# Reshaping a minibinder against 7-carboxy-7-deazaguanine synthase

Our target was bacterial 7-carboxy-7-deazaguanine synthase.

Target sequence: MSLRICEIFKSIQGESTFAGRPCVFVRLVGCNLRCAWCDTAYSHEGGEDLSAEAVLARIDALGGGLPHMLVEFTGGEPLLQPEAVALANRLARDGRTVLVETNGSLDISALHPDVAAIVDMKGPSSGESAKMDTENLERLRARDEVKFVIADRLDWERMLCLLPRIDARRNPVNLSPVPGILAAADLARWMLDADLDARLNLQLHKHIWPAEARGV

Starting minibinder: MSQEEFDAKMAELMALYRNEPHTARMMQYIHAYGRKQGTAQAEALAHEGIAALVYRAVKRLGRDSPQSREALRLLREMGIGETYERIRARKDAR

Structure prediction before any mutation:
């Protein structure tokens, strides 16, 4: 049993309703998508193969067993690696607060209900919207959240078609403007004008660390 | 069904929700997206969004209410009936 790992590091969660909390990130190698706005393209190849026990040991060395510490599986795409799913599920069953960030193209049902899946729904500007498994919106569990990255009006309009399928009182909807492309103020105005039950999801970590930093 | 016939039924559907302006406004946005894009994929997304809005209203009002029965009749006439039942079955199974 092995996982293909790009990096394991401790930092601050910058997004979702978990924003601001300390988190151990486990970044997996490999993705089935080539999104135009991907800021982790370096995780598509390379890395090292580690046993689940070796990954857990590194998580724990970084404080991943502390009651307040988040553990997040991200990448690449974690759902491509059954061993990553198994480890995430094991840690959630053991009582840890576990997040999985997923690109939305794969069925989330393999994740244990106590895992918080942060499910992206890629818009047309990503070049990958046709590959989204929008049936995931009917598979959301109590801890799950949905993320929409918005570059332009077309992304916004497509998001509006998907939004009725999400009960925002149960599953938070996070809207993120693409940095440098859509001003946060413009997205906020669109949200207010539409009376949207959604959150403006600014990436806190980009205000803490240098933009070119990795492993943070 | 012609585009004109579909648009007329869409207007009837939105009129059922005239006292729920957020729902009617969302239906308007979603319908406009499907028309603007004109692709089968965009149309399918629009139909799913409209069906989901109706599902939420039916859940709130009850399937046997006059508004719900009329909304469901309109969805069937618009060719969205199977989409609605697919969404309902998935959401009810949760």
């Amino acid at each position: 049993m092995s996982l293909r790992i790009c990096e394991i590091f401790k930092s601050i969660q910058g997004e979702s309703t978990f924003a601001g909390r300390p988190c151990v990130f486990v970044r997996l190698v490999g993705c089935n998508l080539r999104c135009a706005w991907c800021d982790t393209a370096y995780s598509h190849e390379g890395g090292e193969d580690l046993s689940a026990e070796a990954v857990l040991a590194r998580i724990d060395a970084l404080g991943g067993g502390l009651p307040h510490m988040l553990v997040e599986f991200t990448g690449g795409e974690p759902l491509l690696q059954p061993e990553a799913v198994a480890l995430a599920n094991r840690l959630a069953r053991d009582g840890r607060t576990v997040l999985v960030e997923t690109n939305g193209s794969l069925d989330i049902s393999a994740l244990h209900p106590d895992v918080a899946a942060i499910v992206d729904m890629k818009g047309p500007s990503s070049g990958e919207s046709a590959k989204m498994d929008t049936e995931n919106l009917e598979r959301l569990r109590a801890r799950d959240e949905v993320k929409f990255v918005i570059a332009d009006r077309l992304d916004w309009e497509r998001m509006l078609c998907l939004l009725p399928r999400i009960d925002a009182r149960r599953n938070p909807v996070n809207l993120s403007p693409v940095p440098g492309i859509l001003a946060a103020a413009d997205l906020a105005r669109w949200m207010l004008d539409a009376d949207l039950d959604a959150r403006l999801n600014l990436q806190l970590h980009k205000h803490i660390w240098p933009a070119e930093a990795r492993g943070v | 069904m012609s585009q004109e016939e579909f648009d007329a039924k869409m207007a009837e559907l939105m009129a059922l929700y005239r006292n729920e302006p957020h729902t009617a406004r969302m239906m308007q946005y979603i319908h406009a997206y499907g028309r603007k894009q004109g692709t089968a994929q965009a149309e399918a997304l629009a139909h799913e969004g409209i069906a989901a809005l109706v599902y939420r209203a039916v859940k709130r009002l009850g399937r046997d209410s006059p508004q719900s029965r009329e909304a469901l009749r309109l969805l069937r006439e618009m060719g969205i009936g199977e989409t609605y039942e697919r969404i309902r079955a998935r959401k009810d199974a949760r």

Every structure and outcome here was predicted by computation, and none has been tested at the bench.

## Along the target helix around Cys161

The first variant combined p.Ile30Gln, p.Tyr33Arg, p.Ala46Val and p.Lys91Asn. The binder's Ile30 had rested on the target's Leu160, Cys161 and Pro164, and its Tyr33 on Glu157, Arg158 and Cys161. Its Ala46 had grazed Cys161, while its Lys91 had met Glu138 and Arg165.

Of the two designs, the starting one was by far the better predicted binder. The variant had no reliable placement. Putting polar groups over a largely nonpolar patch may have hurt, but we cannot single out one substitution.

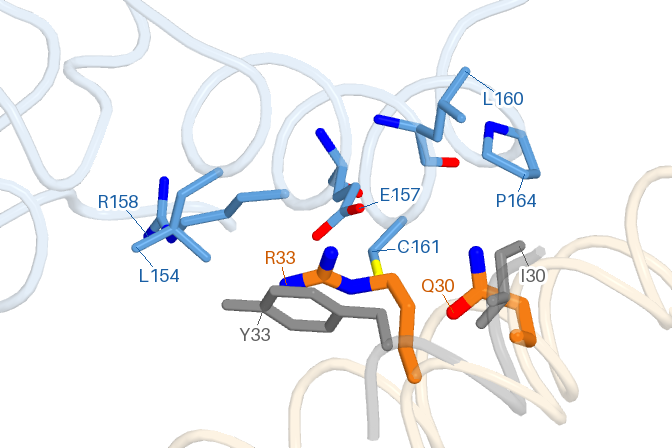
Substitutions p.Tyr33Arg and p.Ile30Gln are overlaid on the earlier pose near target Glu157, Cys161 and Pro164, with old side chains gray, new ones orange and target residues blue. Each close-up shows one of several predicted models, with close polar atoms joined by dashes; the text goes by what most predictions agree on, which may be fewer bonds.

Next came p.Lys36Ile, p.Ala46Leu, p.Ala52Pro and p.Arg90Tyr. Binder Lys36 and Arg90 had formed salt bridges with target Glu157 and Glu135, respectively. Ala46 had sat beside target Cys161, and Ala52 against Pro164 and Arg165.

With these substitutions, the predicted complex weakened greatly, and its arrangement became uncertain. Two salt-bridging groups were gone, and proline, which lacks a backbone amide hydrogen, may have disrupted binder helix 3.

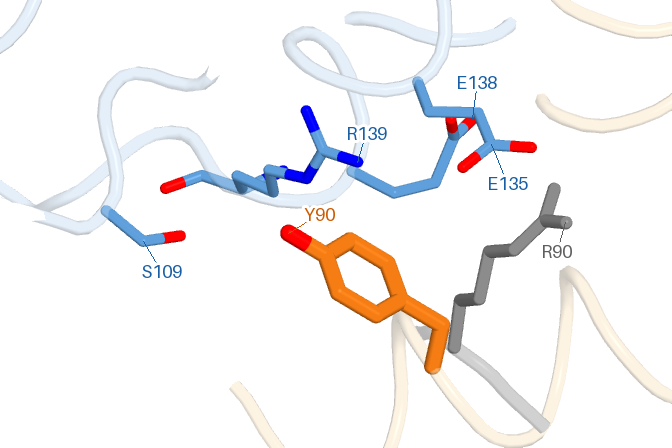
Substitution p.Arg90Tyr is overlaid on the earlier pose beside target Glu135, Glu138 and Arg139.

Still on the starting design, p.Leu45Phe and p.Ala52Asp altered helix 3, where Leu45 had leaned on target Arg158 and Ala52 on Pro164 and Arg165.

Predicted engagement of the target waned sharply, leaving no trustworthy contacts to inspect. Burying aspartate's charge could have been costly, as could fitting in the phenylalanine ring.

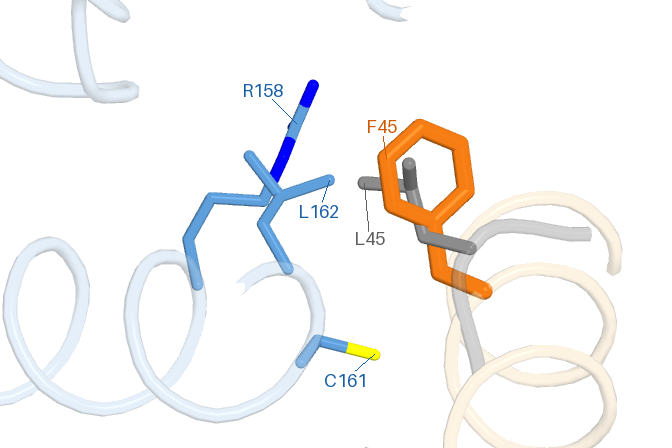
Substitution p.Leu45Phe appears with target Arg158, Cys161 and Leu162.

Now consider p.Ile30Ala with p.Gln37Ile, both on binder helix 2. Ile30 had covered target Leu160, Cys161 and Pro164, while Gln37 had only brushed Leu154.

According to the model, this pair probably boosted affinity, and it became the best design so far. Ala30 kept only Cys161, Ile37 still just skimmed Leu154, and binder Leu45 eased off target Arg158. But binder Met26 reached target Leu163, Arg56 hydrogen-bonded to the backbone of Pro164, and Arg90 gained a salt bridge with Glu138. Perhaps the smaller side chain let the binder settle differently.

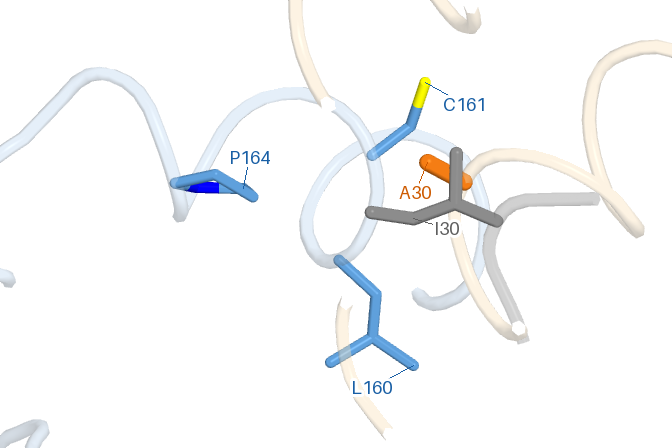
Substitution p.Ile30Ala faces target Leu160, Cys161 and Pro164.

Onto that design went p.Tyr33Lys, p.Leu45Asn, p.Leu53Ile and p.Arg90Glu. Tyr33 had lain across target Glu157, Arg158 and Cys161, with Leu45 loosely alongside. Leu53 had touched target Pro164, and Arg90 had paired with Glu135 and Glu138.

Taken as a whole, this variant was predicted to bind far less tightly than the best design so far, and it found no convincing position. Placing glutamate opposite two target glutamates was one plausible cause, and losing the aromatic ring was another.

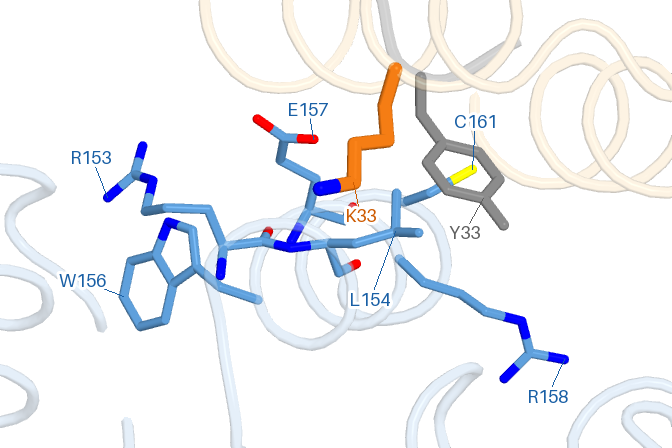
Substitution p.Tyr33Lys is overlaid on the earlier pose near target Glu157, Arg158 and Cys161.

## The rim at Ala194 and the backbone near Pro164

The next variant carried p.His22Gln and p.Gln41Glu. His22, on binder helix 2, had scarcely reached target Ala194 and Asp195. Gln41, on helix 3, had no consistent partner.

Between this variant and the best design so far, the better predicted binder was the variant, so both substitutions stayed. Gln22 hydrogen-bonded to the backbones of Ala194 and Asp195, although binder Arg56 lost a backbone bond to target Ile166. Glu41 still lacked a partner. The flexible amide offered the visible explanation, though the added charge might also have mattered.

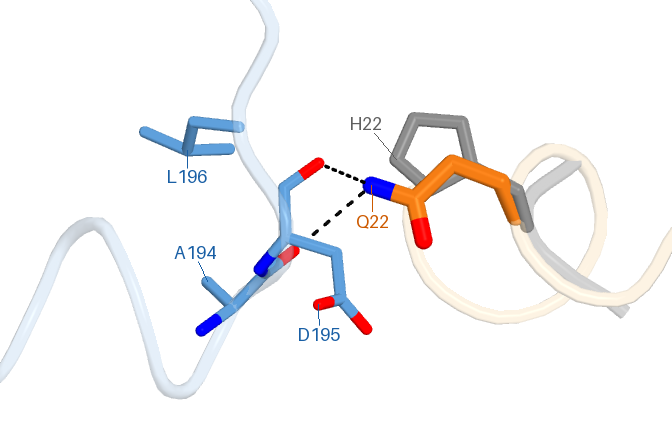
Substitution p.His22Gln appears beside target Ala194, Asp195 and Leu196.

Then came p.Arg25Lys, p.Lys36Arg, p.Leu53Phe and p.Arg56Glu. Binder Arg25 had contacted target Asp193, Ala194 and Asp195, and Lys36 had paired with Glu157. Leu53 had rested on target Pro164, whose backbone accepted a hydrogen bond from Arg56.

Owing to these changes, the modelled complex weakened severely and had no dependable geometry. Charged glutamate cannot donate a hydrogen bond to a carbonyl, so it may have been a poor neighbor for Pro164, and phenylalanine may have crowded the same spot.

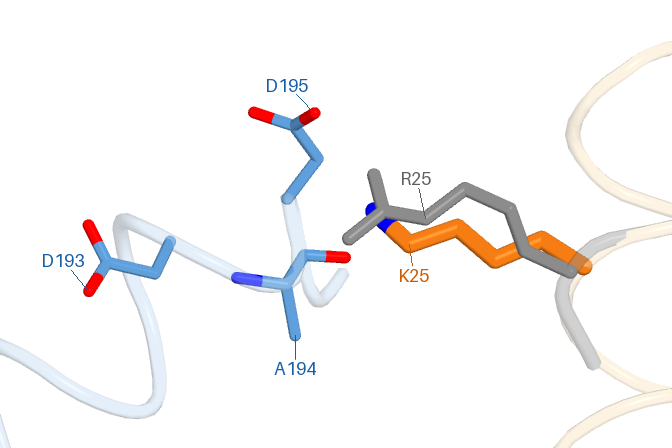
Substitution p.Arg25Lys is overlaid on the earlier pose near target Asp193, Ala194 and Asp195.

What about p.Tyr29Asn, p.Leu45Val, p.Arg56Lys and p.Lys91Met? Binder Tyr29 had leaned on target Leu160, and Leu45 had skimmed the surface around Arg158, Cys161 and Leu162. Arg56 and Lys91 had bonded to the target backbone at Pro164 and Arg165, respectively.

Predicted engagement intensified, and all four were carried forward. Asn29 touched Glu157 and Leu160 and bonded to the Glu157 backbone. Val45 nestled against Arg158, Cys161 and Leu162, Lys56 bonded to the backbones of Pro164 and Ile166, and Met91 lay on Glu138.

Elsewhere, binder Ile37, Glu41 and Ile87 picked up target Leu154, Ala130 and Arg165, respectively, while binder Arg25 let go of the rim. Smaller side chains may have allowed a closer fit, but the credit belonged to the set.

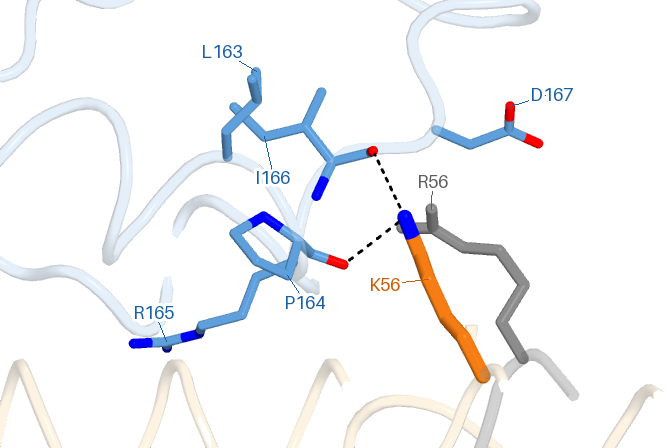
Substitution p.Arg56Lys appears with target Pro164, Arg165 and Ile166.

## Helices 2 and 3 opposite Glu157 to Arg165

On this new background, p.Tyr33Phe was paired with p.Met91Arg. Besides its ring contacts, binder Tyr33 had by now formed a hydrogen bond with target Arg158. Met91 had rested on target Glu138.

Per the model, the pair probably lowered affinity. Phe33 preserved the ring contacts but lost the hydrogen bond, and Arg91 traded Glu138 for the backbone of Arg165. Either the missing hydroxyl or the lost methionine packing could have been responsible.

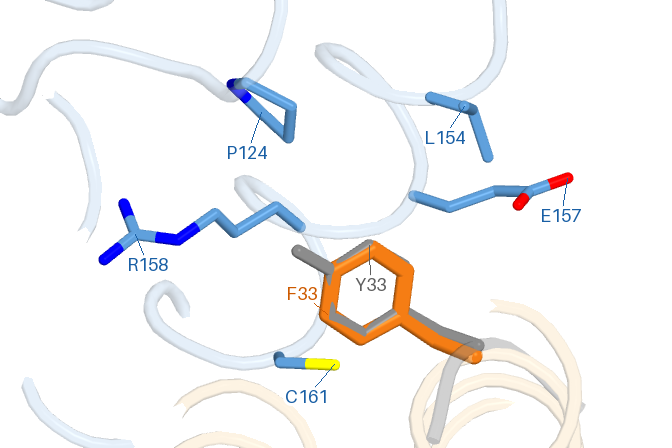
Substitution p.Tyr33Phe faces target Glu157, Arg158 and Cys161.

Next were p.Asn29Leu and p.Ala46Val. Binder Asn29 had engaged target Glu157 and Leu160, while Ala46 had made only glancing contact with Cys161.

On its own, this variant was expected to bind much less tightly than the best design so far. Leu29 retained only Leu160, Val46 gained nothing, and binder Tyr33 lost its bond to target Arg158. Those losses may have contributed, or branched valine may have disturbed the binder's own helix packing.

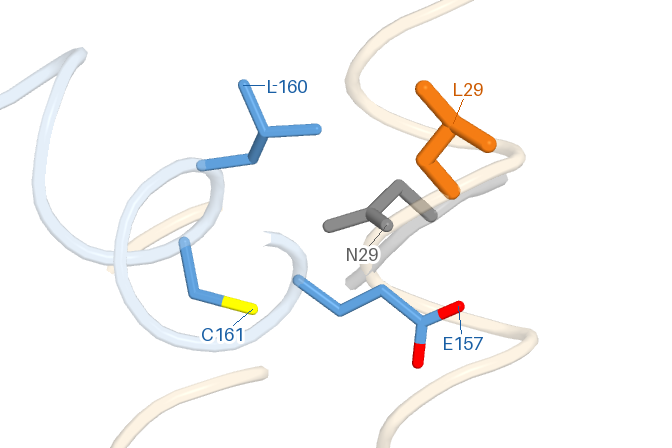
Substitution p.Asn29Leu appears with target Glu157, Leu160 and Cys161.

Another variant brought together p.Gln22Met, p.Tyr33His, p.Lys36Met and p.Met91Asp. Gln22 had bonded to target Ala194 and Tyr33 to Arg158. Lys36 had met target Leu154 and Glu157, and Met91 had touched Glu138.

Of the two, the best design so far was much the stronger predicted binder, and the variant could not be placed with confidence. Methionine could replace neither the amide's hydrogen bond nor lysine's salt bridge, and Asp91 may have repelled Glu138.

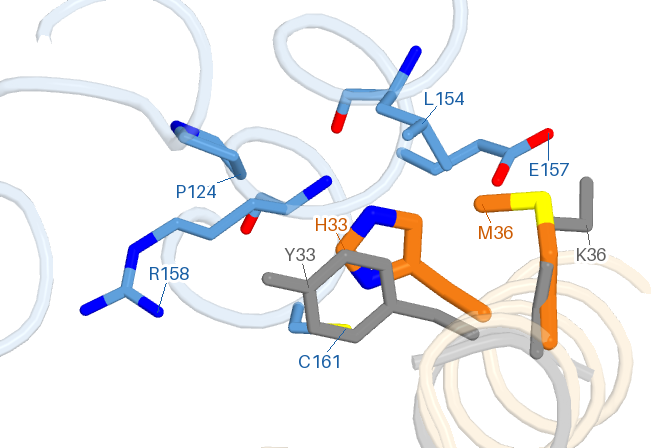
Substitutions p.Tyr33His and p.Lys36Met are overlaid on the earlier pose near target Leu154, Glu157 and Arg158.

Now take p.Tyr33Val, p.Ala52Leu, p.Leu53Ile and p.Ile87Thr. Tyr33 had spanned target Glu157, Arg158 and Cys161, while Ala52, Leu53 and Ile87 had together covered target Pro164 and Arg165.

These substitutions left the computed complex far weaker, without a credible binding arrangement. Valine probably could not cover the ring's footprint, and leucine may have been too large for alanine's place.

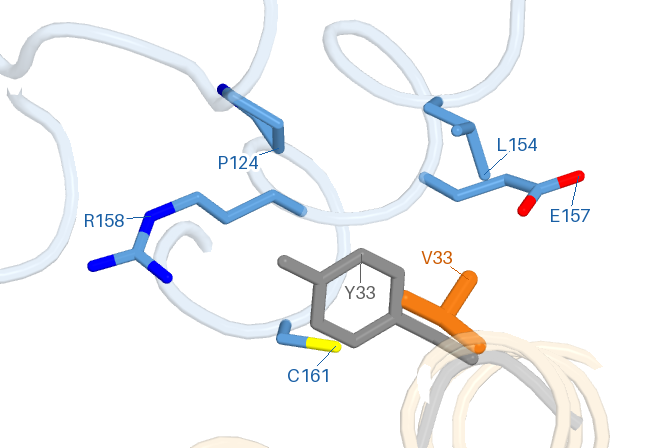
Substitution p.Tyr33Val is overlaid on the earlier pose beside target Glu157, Arg158 and Cys161.

The pair p.Val45Met and p.Ala52Val returned us to binder helix 3. Val45 had fitted against target Arg158, Cys161 and Leu162, and Ala52 against Pro164 and Arg165.

Modelled engagement fell steeply. Met45 kept the same partners, but Val52 lost Pro164. Despite some new contacts elsewhere, binder Gln22 and Asn29 both lost their bonds to the target backbone. Extra bulk on helix 3 may have shifted helix 2 out of position.

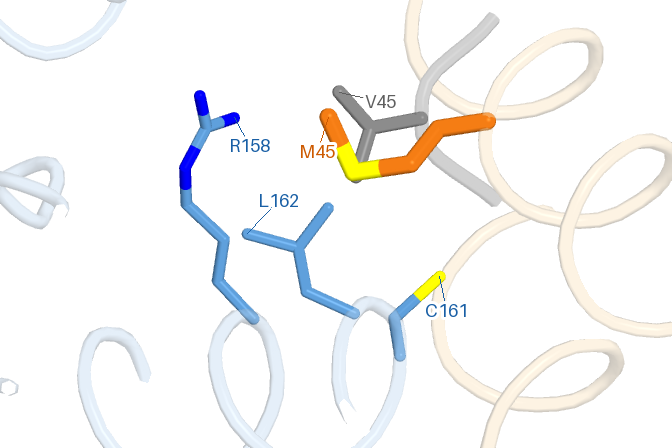
Substitution p.Val45Met faces target Arg158, Cys161 and Leu162.

## The acidic patch at Glu135 and Glu138

Then p.Asn29Val was combined with p.Arg94Ile. Binder Asn29 had touched target Glu157 and Leu160, bonding to the former's backbone. Arg94, at the binder's tail, had lain on target Glu138 and bonded to the backbone of Arg165.

By the model's account, affinity probably changed little, and the variant was not adopted. Both new side chains kept the packing, while both hydrogen bonds disappeared. That suggested neither bond was essential, so losing the Asn29 bond was unlikely to be the whole story behind the earlier Leu29 variant.

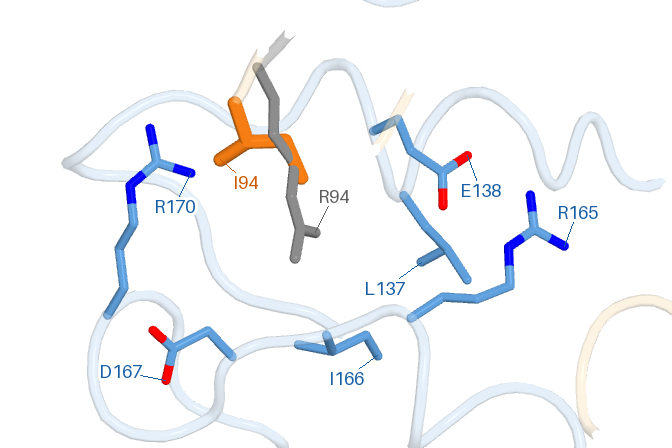
Substitution p.Arg94Ile appears with target Glu138, Arg165 and Arg170.

On binder helix 5 came p.Arg90Trp and p.Met91Tyr. Arg90 had formed salt bridges with target Glu135 and Glu138, though close to the like-charged Arg165. Met91 had leaned on Glu138.

Taken by itself, this variant was predicted to hold the target less tightly than the best design so far. Trp90 touched only Glu138, Tyr91 turned to Arg165, and binder Ile87 and Arg94 lost contacts. The aromatic rings apparently did not make up for the lost charge pairing and packing.

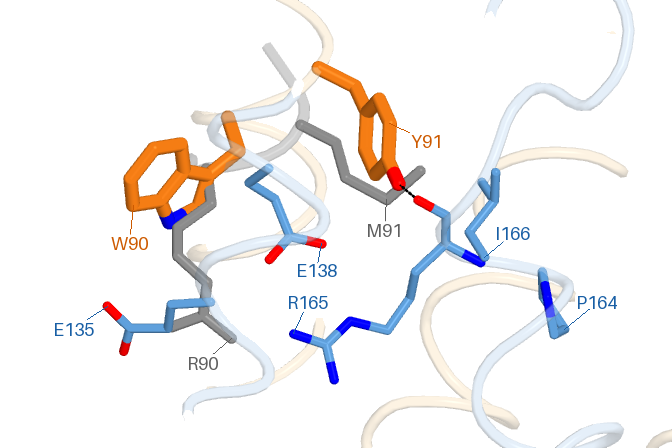
Substitutions p.Arg90Trp and p.Met91Tyr appear with target Glu135, Glu138 and Arg165.

## The whole interface

The best design overall came from the eighth variant and was predicted to bind far better than the start. It carried p.His22Gln, p.Tyr29Asn, p.Ile30Ala, p.Gln37Ile, p.Gln41Glu, p.Leu45Val, p.Arg56Lys and p.Lys91Met.

Final sequence: MSQEEFDAKMAELMALYRNEPQTARMMQNAHAYGRKIGTAEAEAVAHEGIAALVYKAVKRLGRDSPQSREALRLLREMGIGETYERIRARMDAR

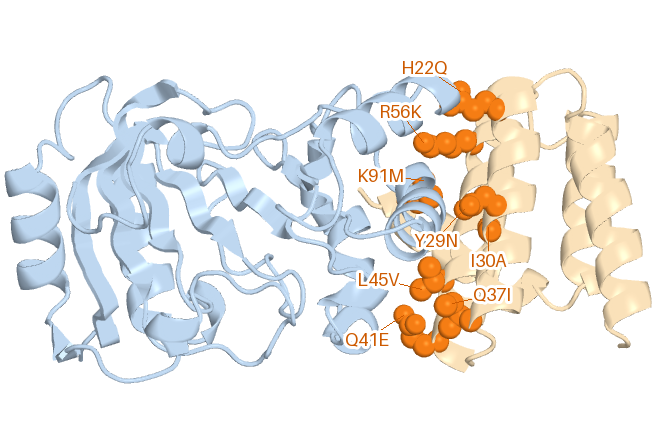
The final complex shows the target in pale blue and the binder in pale orange, with side chains that differ from the start as orange spheres.

So what did this target want? Substitutions always came in groups, so each preference is an inference. Against the target helix from Glu157 to Arg165, the predictions favored the binder's Tyr33, with both ring and hydroxyl, compact side chains at 30, 45, 46 and 52, and leucine at 53. Position 29 appeared to accept asparagine or valine.

Around that core, they favored complementary charges: binder Lys36 opposite target Glu157, Glu41 opposite Arg158, Glu48 opposite Arg165, and Arg90 opposite Glu135 and Glu138. They also favored hydrogen bond donors at 22 and 56 to meet the target backbone, and methionine at 91 to lie on Glu138.

The predictions went against variants that replaced the binder's Tyr33, enlarged its Ala46 or Ala52, or removed the positive charge at 36, 56 or 90.